Q: The target is a FAS1-like dehydratase domain-containing protein from Actinomycetes.

Target sequence: MAEAEPAPVGAMGEPWELVVERGKIAEFAAAAQSDNAAYGGQQPVAPATFLTTAARWAPPGARVNVGFDRKRLLHGGQEYIFHGSIPSAGDVLIARERIAERYEKPGRRGGVMRFAVVVTEYRRPDGDLAAEARATFIETAKPA

Starting minibinder sequence: MKRVRVKVTKIVYNESLGVYFAFAESEDGKETFSVALSVLKPSYIGREAVITYSPLRFPIEFLGVSEE

In silico complex, binder last:
């Protein structure tokens, strides 16, 4: 094959660790320009989109290969789903990605748009599922 | 569940955290929002989105992207 194949639906990456640190939460809240008291103090909760920072800590090769042209890659949407308690300072989460869905739509001006839904599961060390993130990536149709 | 239509007003990449912050305002300008995303292009400034808040779910949908 001339180039790497996109990972198929059901493909899983390797797990990696996200440590939810008070300092990371404080830095995130400041960058987000938030003054919500829940993000401060001795044991702050993580802001809803804080889990997006997990990618910074992924070792090379851990993440799934979406296989889209980066020049045509757009973010269609994001959803976070929290199960039970919200992650807070002191938590250790194990992140792991999978390709949950792939589908296509015709482009408005012709060609094919490709869609991939990547789910990241965030599990506590005991295996309990704390959160999920669903990211919808779109590869726009090639210009005519 | 609260569903808010917003427009992206500013995008800032934070190198330390490895994320893009998208700042947005509600249609009436009275509410402001920020969300962190792993991928976001500067052309998203001015793009509309829908943010849904609920106790345990937080969907963000960018409008018009799937129509390109």
């Amino acid at each position: 094959m001339a180039e790497a194949e996109p990972a198929p639906v059901g493909a899983m990456g390797e797990p990696w660790e996200l440590v939810v640190e008070r300092g990371k939460i404080a830095e995130f809240a400041a960058a987000a320009q938030s003054d919500n008291a829940a993000y401060g103090g001795q044991q702050p909760v993580a802001p809803a989109t804080f889990l997006t920072t997990a990618a910074r800590w992924a070792p090379p090769g851990a993440r799934v290969n979406v296989g889209f042209d980066r020049k045509r890659l757009l973010h269609g949407g994001q959803e976070y789903i929290f199960h039970g308690s919200i992650p807070s300072a002191g938590d250790v989460l194990i992140a792991r990605e999978r390709i949950a869905e792939r589908y296509e739509k015709p482009g408005r001006r012709g060609g094919v748009m490709r869609f991939a839904v990547v789910v990241t599961e965030y599990r506590r060390p005991d295996g309990d599922l704390a959160a999920e993130a669903r990211a919808t990536f779109i590869e726009t149709a090639k210009p005519a | 569940m609260k569903r808010v239509r917003v427009k992206v007003t500013k995008i800032v990449y934070n190198e330390s955290l490895g994320v893009y912050f998208a700042f947005a305002e509600s249609e009436d300008g009275k509410e402001t929002f920020s969300v962190a995303l792993s991928v976001l292009k500067p052309s998203y400034i001015g793009r509309e989105a829908v943010i849904t808040y609920s106790p345990l779910r937080f969907p963000i949908e960018f409008l018009g992207v799937s129509e390109e």

A: All structures and effects described here come from computation, not experiment.

Q: The first variant makes three binder mutations, F23W, R57N and F58Y. F23 rests against the target's A32 and Q33, R57 forms a salt bridge with its E79 and touches I81, and F58 contacts A48 and pairs backbones with Y80. What happens?

A: The combination is predicted to be strongly deleterious, so the starting design remains the running best. W23 keeps its partners, but N57 has none that last. Y58 reaches the target's A46 backbone and I86 while losing the Y80 pairing, and binder L56 loses its backbone bond to target F82. Loosened strand pairing is a likely cause.

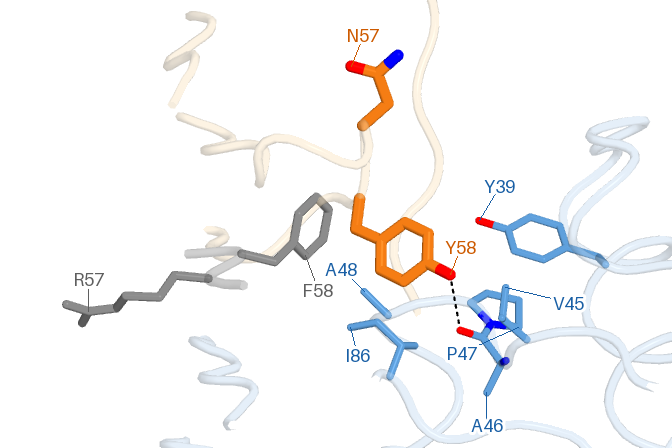
F58Y and R57N near target A46, A48 and I86, with the old binder overlaid on the new pose, old side chains gray, new ones orange and target residues blue. Dashes in these pictures mark polar contacts in a single prediction; the text follows the consensus of the predictions, so the two can differ.

Q: What about E68L? This terminal glutamate only grazes the target around R108 and M113.

A: It is predicted to be neutral and is not kept. The binder shifts, trading some contacts for others, and L68 merely brushes target H75 and G76. Neither side chain seems to contribute much.

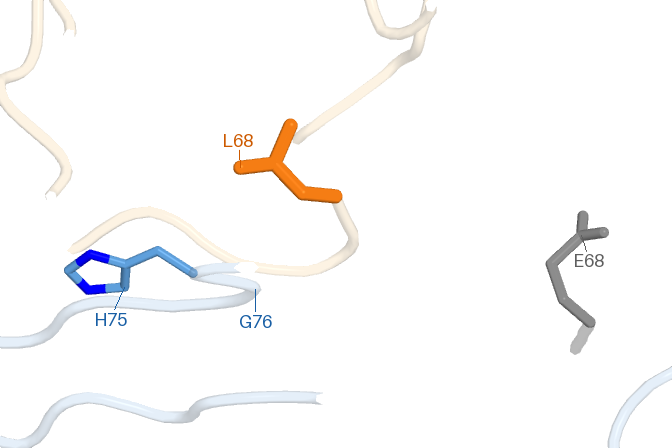
E68L near target H75 and G76, with the old binder overlaid on the new pose.

Q: Next are Y44L and I60V. Y44 lies against target L74 and hydrogen-bonds to the H75 backbone, while I60 pairs backbones with target Q78.

A: This pair is predicted to be deleterious and is dropped. V60 preserves the pairing, whereas L44 loses both contacts. Leucine lacks tyrosine's reach and hydroxyl, making Y44L the likelier cause.

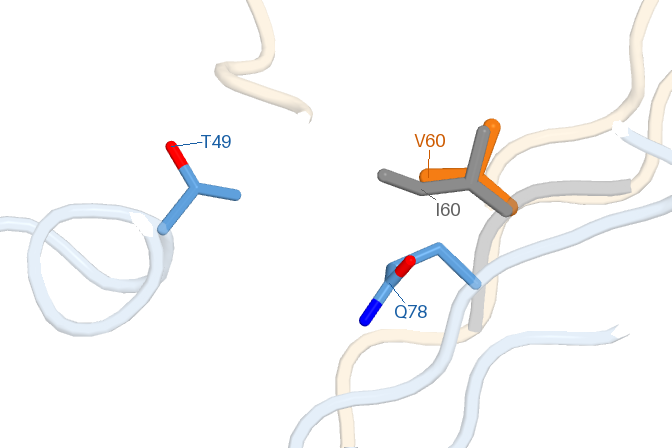
I60V beside target T49 and Q78.

Q: How do F21Y and F62H fare? F21 sits against the target's helical F28, A31 and A32, and F62 pairs backbones with target G76.

A: The predicted effect is strongly deleterious. Y21 keeps its neighbors and adds a hydrogen bond to the F28 backbone, but H62 loses the G76 pairing. The binder shifts, and its L56 leaves target F82. Disruption at both ends of the paired strand may explain the result, though either mutation could be responsible.

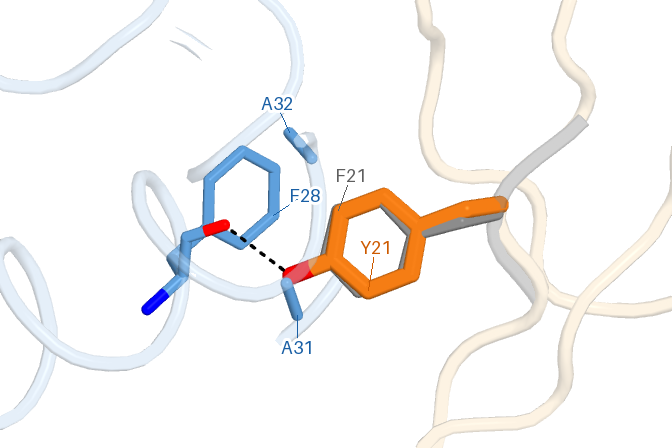
F21Y among target F28, A31 and A32.

Q: And S66E, at a loop serine that touches target F115?

A: This mutation is predicted to be beneficial, and the variant becomes the running best. E66 retains F115, reaches target M113 and forms a salt bridge with target K105. The longer side chain probably helps by adding packing while placing a negative charge beside the lysine.

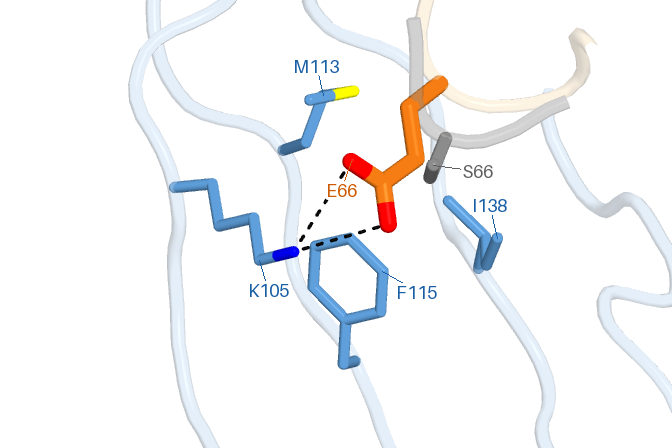
S66E with target K105, M113, F115 and I138.

Q: On that background come F21Y, L37Y and K41I. F21 contacts the target's F28, A31 and A32, L37 its H75 and Q78, and K41 its L74, with a hydrogen bond to the R70 backbone.

A: Together they are predicted to be strongly deleterious. Both tyrosines keep the old partners, and Y21 again bonds to the F28 backbone. I41 still touches L74, but its side chain cannot hydrogen-bond, and the R70 link disappears. That loss could matter, as could fitting hydroxyls into packed sites.

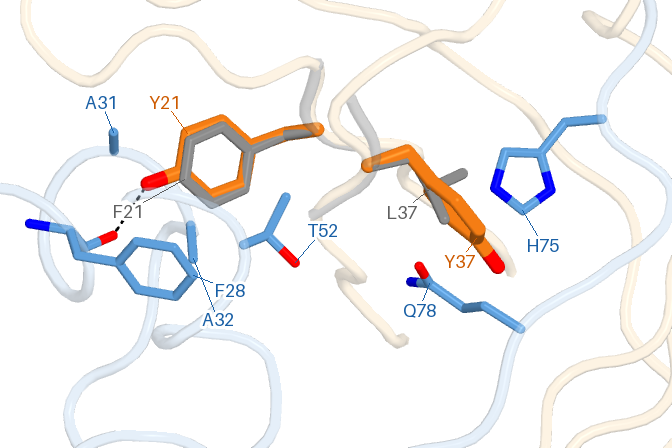
F21Y and L37Y with target F28, A31, A32, H75 and Q78.

Q: What of A36L with L56F? A36 touches target F28, and its backbone bonds to T49, T52 and Q78. L56 meets target F82 through both packing and backbone pairing.

A: The variant is predicted to be deleterious. L36 contacts F28 and T52 but loses all those backbone bonds, and F56 retains only the pairing. A bulkier residue at 36 plausibly holds the binder's backbone away from the target.

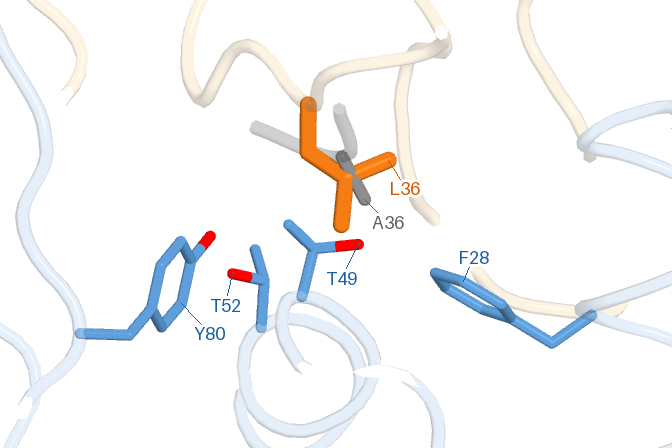
A36L among target F28, T49, T52 and Y80.

Q: And L56F alone, at that same contact with target F82?

A: It is predicted to be neutral, leaving the running best unchanged. F56 keeps both packing and pairing, so this position appears to tolerate a ring. That points to A36L as the main problem in the previous variant.

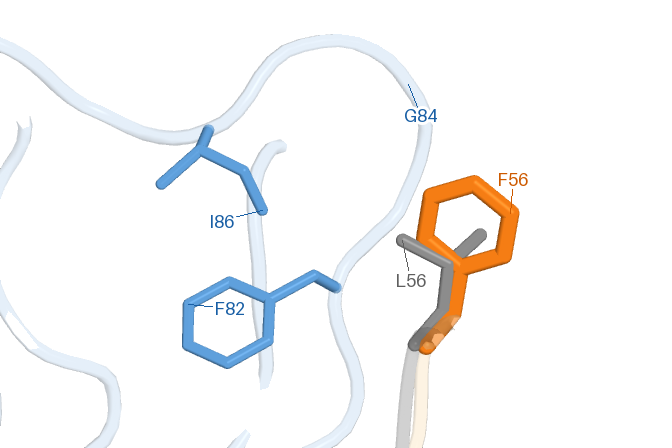
L56F near target F82, G84 and I86.

Q: Now L40F and I60Q. L40 only skims target H75, while I60 both touches target Q78 and pairs with its backbone.

A: A strongly deleterious effect is predicted. Neither new residue holds a stable contact, and binder A36 loses its bonds to target T49 and Q78. Glutamine may support the paired strand less well than the beta-branched isoleucine or valine, though L40F could contribute.

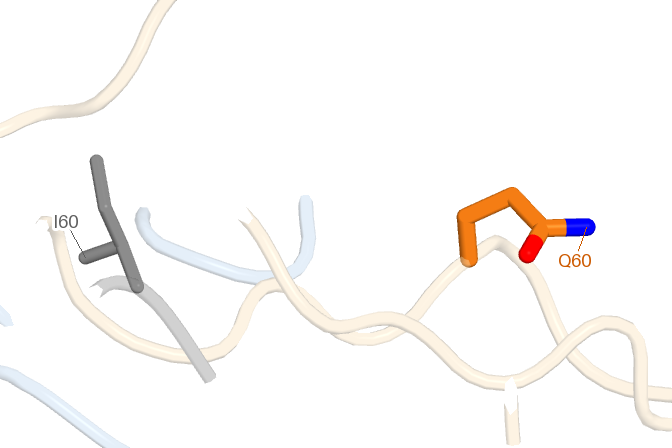
I60Q, with the old binder overlaid on the new pose and no target residue close enough to draw.

Q: What does L17V do? This loop leucine nestles against target E27, F28 and T53.

A: It is predicted to be deleterious. V17 keeps E27 and F28 but no longer reaches T53, and neighboring binder S16 loses its hydrogen bond to E27. Valine seems too short to fill the space between these helices.

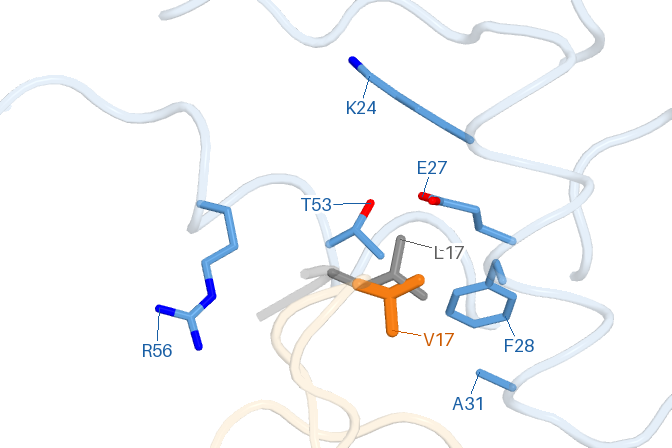
L17V near target E27, F28 and T53.

Q: Consider V35Q and P59A, two strand positions. V35 touches target T49, and P59 touches target E79.

A: These are predicted to be beneficial, and both join S66E in the running best. Each keeps its partner, while binder L56 gains target I86 and binder F58 gains T49, with a few losses elsewhere. Removing proline may let the strand settle better, and glutamine may suit the polar threonine, but their effects cannot be separated.

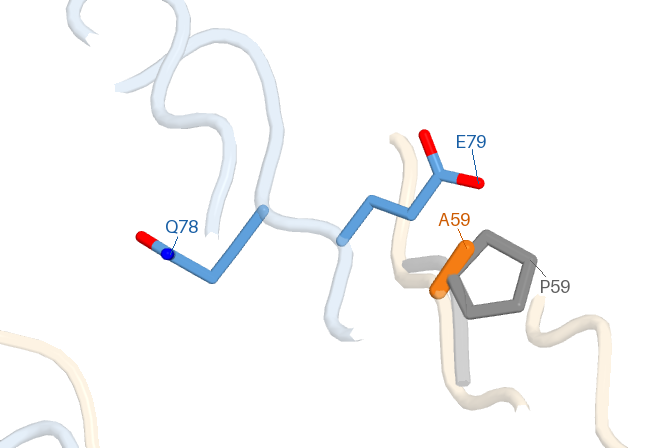
P59A beside target Q78 and E79.

Q: Does K10E matter? K10 makes only a glancing contact with target Q33.

A: The prediction is neutral, and it is not carried forward. E10 has no persistent partner, so the charge at this peripheral position seems unimportant.

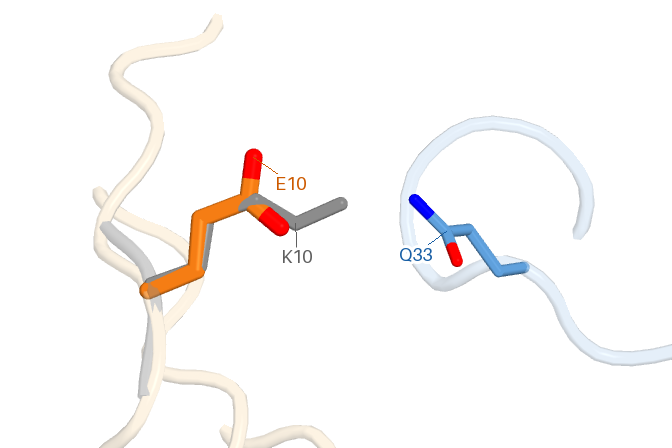
K10E near target Q33.

Q: Next come S38M, K41E and F62S. S38 grazes target T52 and F137, K41 touches target L74 and bonds to the R70 and K71 backbones, and F62 pairs with target G76.

A: This set is predicted to be strongly deleterious. M38 reaches the target's T52, A55 and R63, and S62 keeps the pairing and adds a bond to the H75 backbone. E41, however, only brushes R70. Glutamate cannot donate hydrogen bonds to backbone carbonyls as lysine can, which may outweigh the gains. Losing the ring at 62 could also hurt.

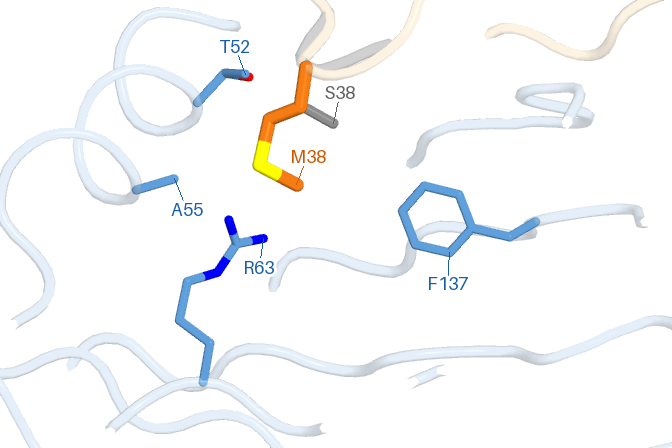
S38M with target T52, A55, R63 and F137.

Q: What about L17K, E61S and F62S? L17 contacts target E27, F28 and T53, E61 skims target G76 and G77, and F62 pairs with G76.

A: They too are predicted to be strongly deleterious. K17 forms a salt bridge with E27 but abandons F28 and T53. S61 remains marginal, and this time S62 loses the pairing. The new charge pair apparently cannot make up for lost hydrophobic packing and a loosened strand.

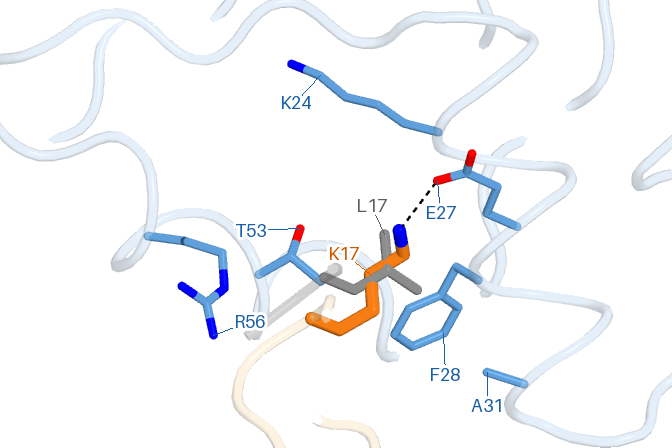
L17K near target E27, F28 and T53.

Q: How about A36T, R57W and V65I? A36 touches target F28 and bonds through its backbone to T49 and T52. R57 forms a salt bridge with target E79, and V65 rests on target L74 and I138.

A: The predicted outcome is deleterious. I65 keeps its partners, and W57 trades the salt bridge for packing against target E79 and I81. T36 loses its backbone bonds, as leucine did, again suggesting little room there.

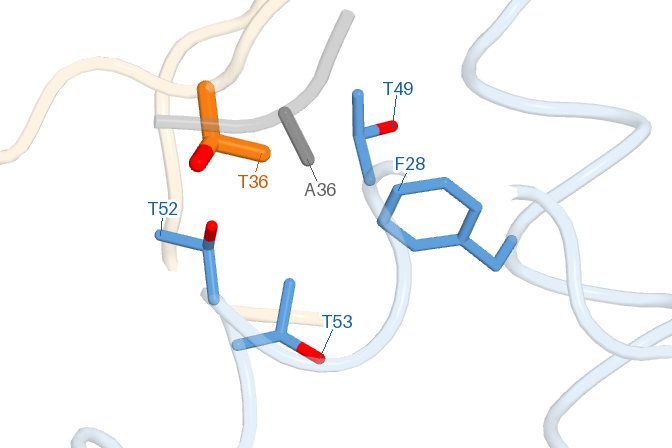
A36T among target F28, T49, T52 and T53.

Q: And V19H with L56M? V19 lies against target T52 and T53, while L56 pairs with target F82 and touches both it and I86.

A: This variant is predicted to be deleterious. H19 keeps both threonines and M56 adds target H83 and G84, but binder L17 loses T53. Histidine may crowd that patch, although the contacts give no clear explanation.

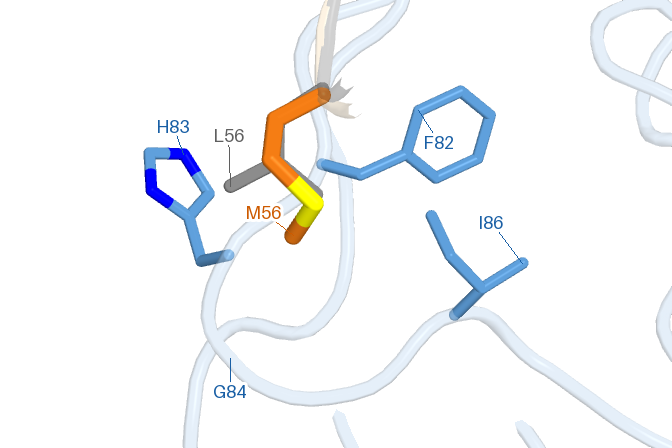
L56M with target F82, H83, G84 and I86.

Q: What follows from L37F, R57Y and I60V? L37 touches target Q78, R57 has its salt bridge with target E79, and I60 touches and pairs with Q78.

A: The trio is predicted to be beneficial and becomes the running best. F37 contacts target H75 as well as Q78, Y57 hydrogen-bonds to E79 while lying against it and I81, and V60 maintains the pairing. The rings probably add useful packing, with tyrosine preserving a polar link, but no single mutation can be credited.

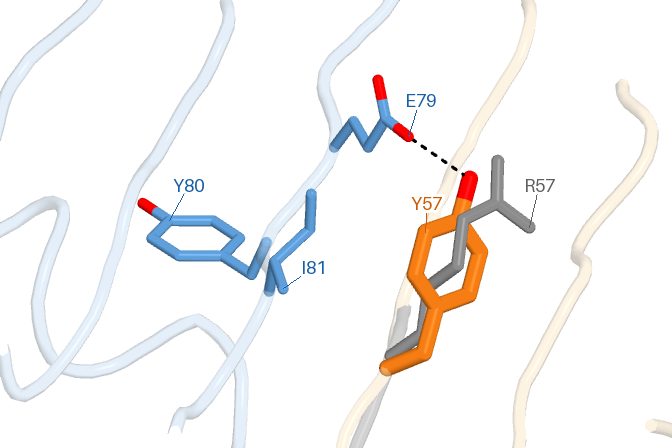
R57Y beside target E79, Y80 and I81.

Q: Which design is best overall?

A: That one, carrying V35Q, L37F, R57Y, P59A, I60V and S66E. It is predicted to be far better than the start, with a confidently modelled interface.

Final sequence: MKRVRVKVTKIVYNESLGVYFAFAESEDGKETFSQAFSVLKPSYIGREAVITYSPLYFAVEFLGVEEE

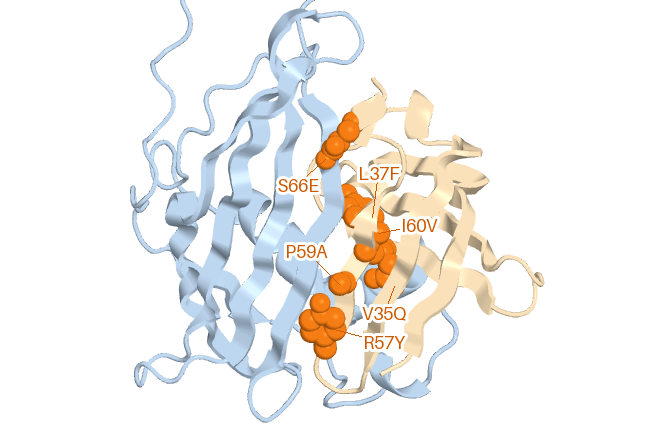
The final complex, with the target pale blue, the binder pale orange and changed side chains as orange spheres.

Q: What does this target want from a binder?

A: The predictions favor intact backbone pairing between binder positions 56, 58, 60 and 62 and the target's F82, Y80, Q78 and G76. They favor leucine or phenylalanine at 56, phenylalanine at 58 and 62, and valine or isoleucine at 60. Tyrosine at 57 and alanine at 59 suit target E79, though each arrived with other mutations.

Against the target's helices, the predictions favor hydrophobic L17, V19, F21 and F23, with a small alanine at 36 and glutamine accommodated at 35. Around the target's L73 to H75, the best design places F37 and V39 for packing, and K41 and Y44 for hydrogen bonds to the target's backbone. Binder V65 covers target L74 and I138, and glutamate at 66 complements target K105.

The predictions argue against enlarging 36, shortening 17, removing the hydrogen-bond donors at 41 and 44, or putting polar residues at 21, 60 and 62, although most of that evidence comes from combined mutations. New contacts seldom appear to compensate for broken backbone bonds.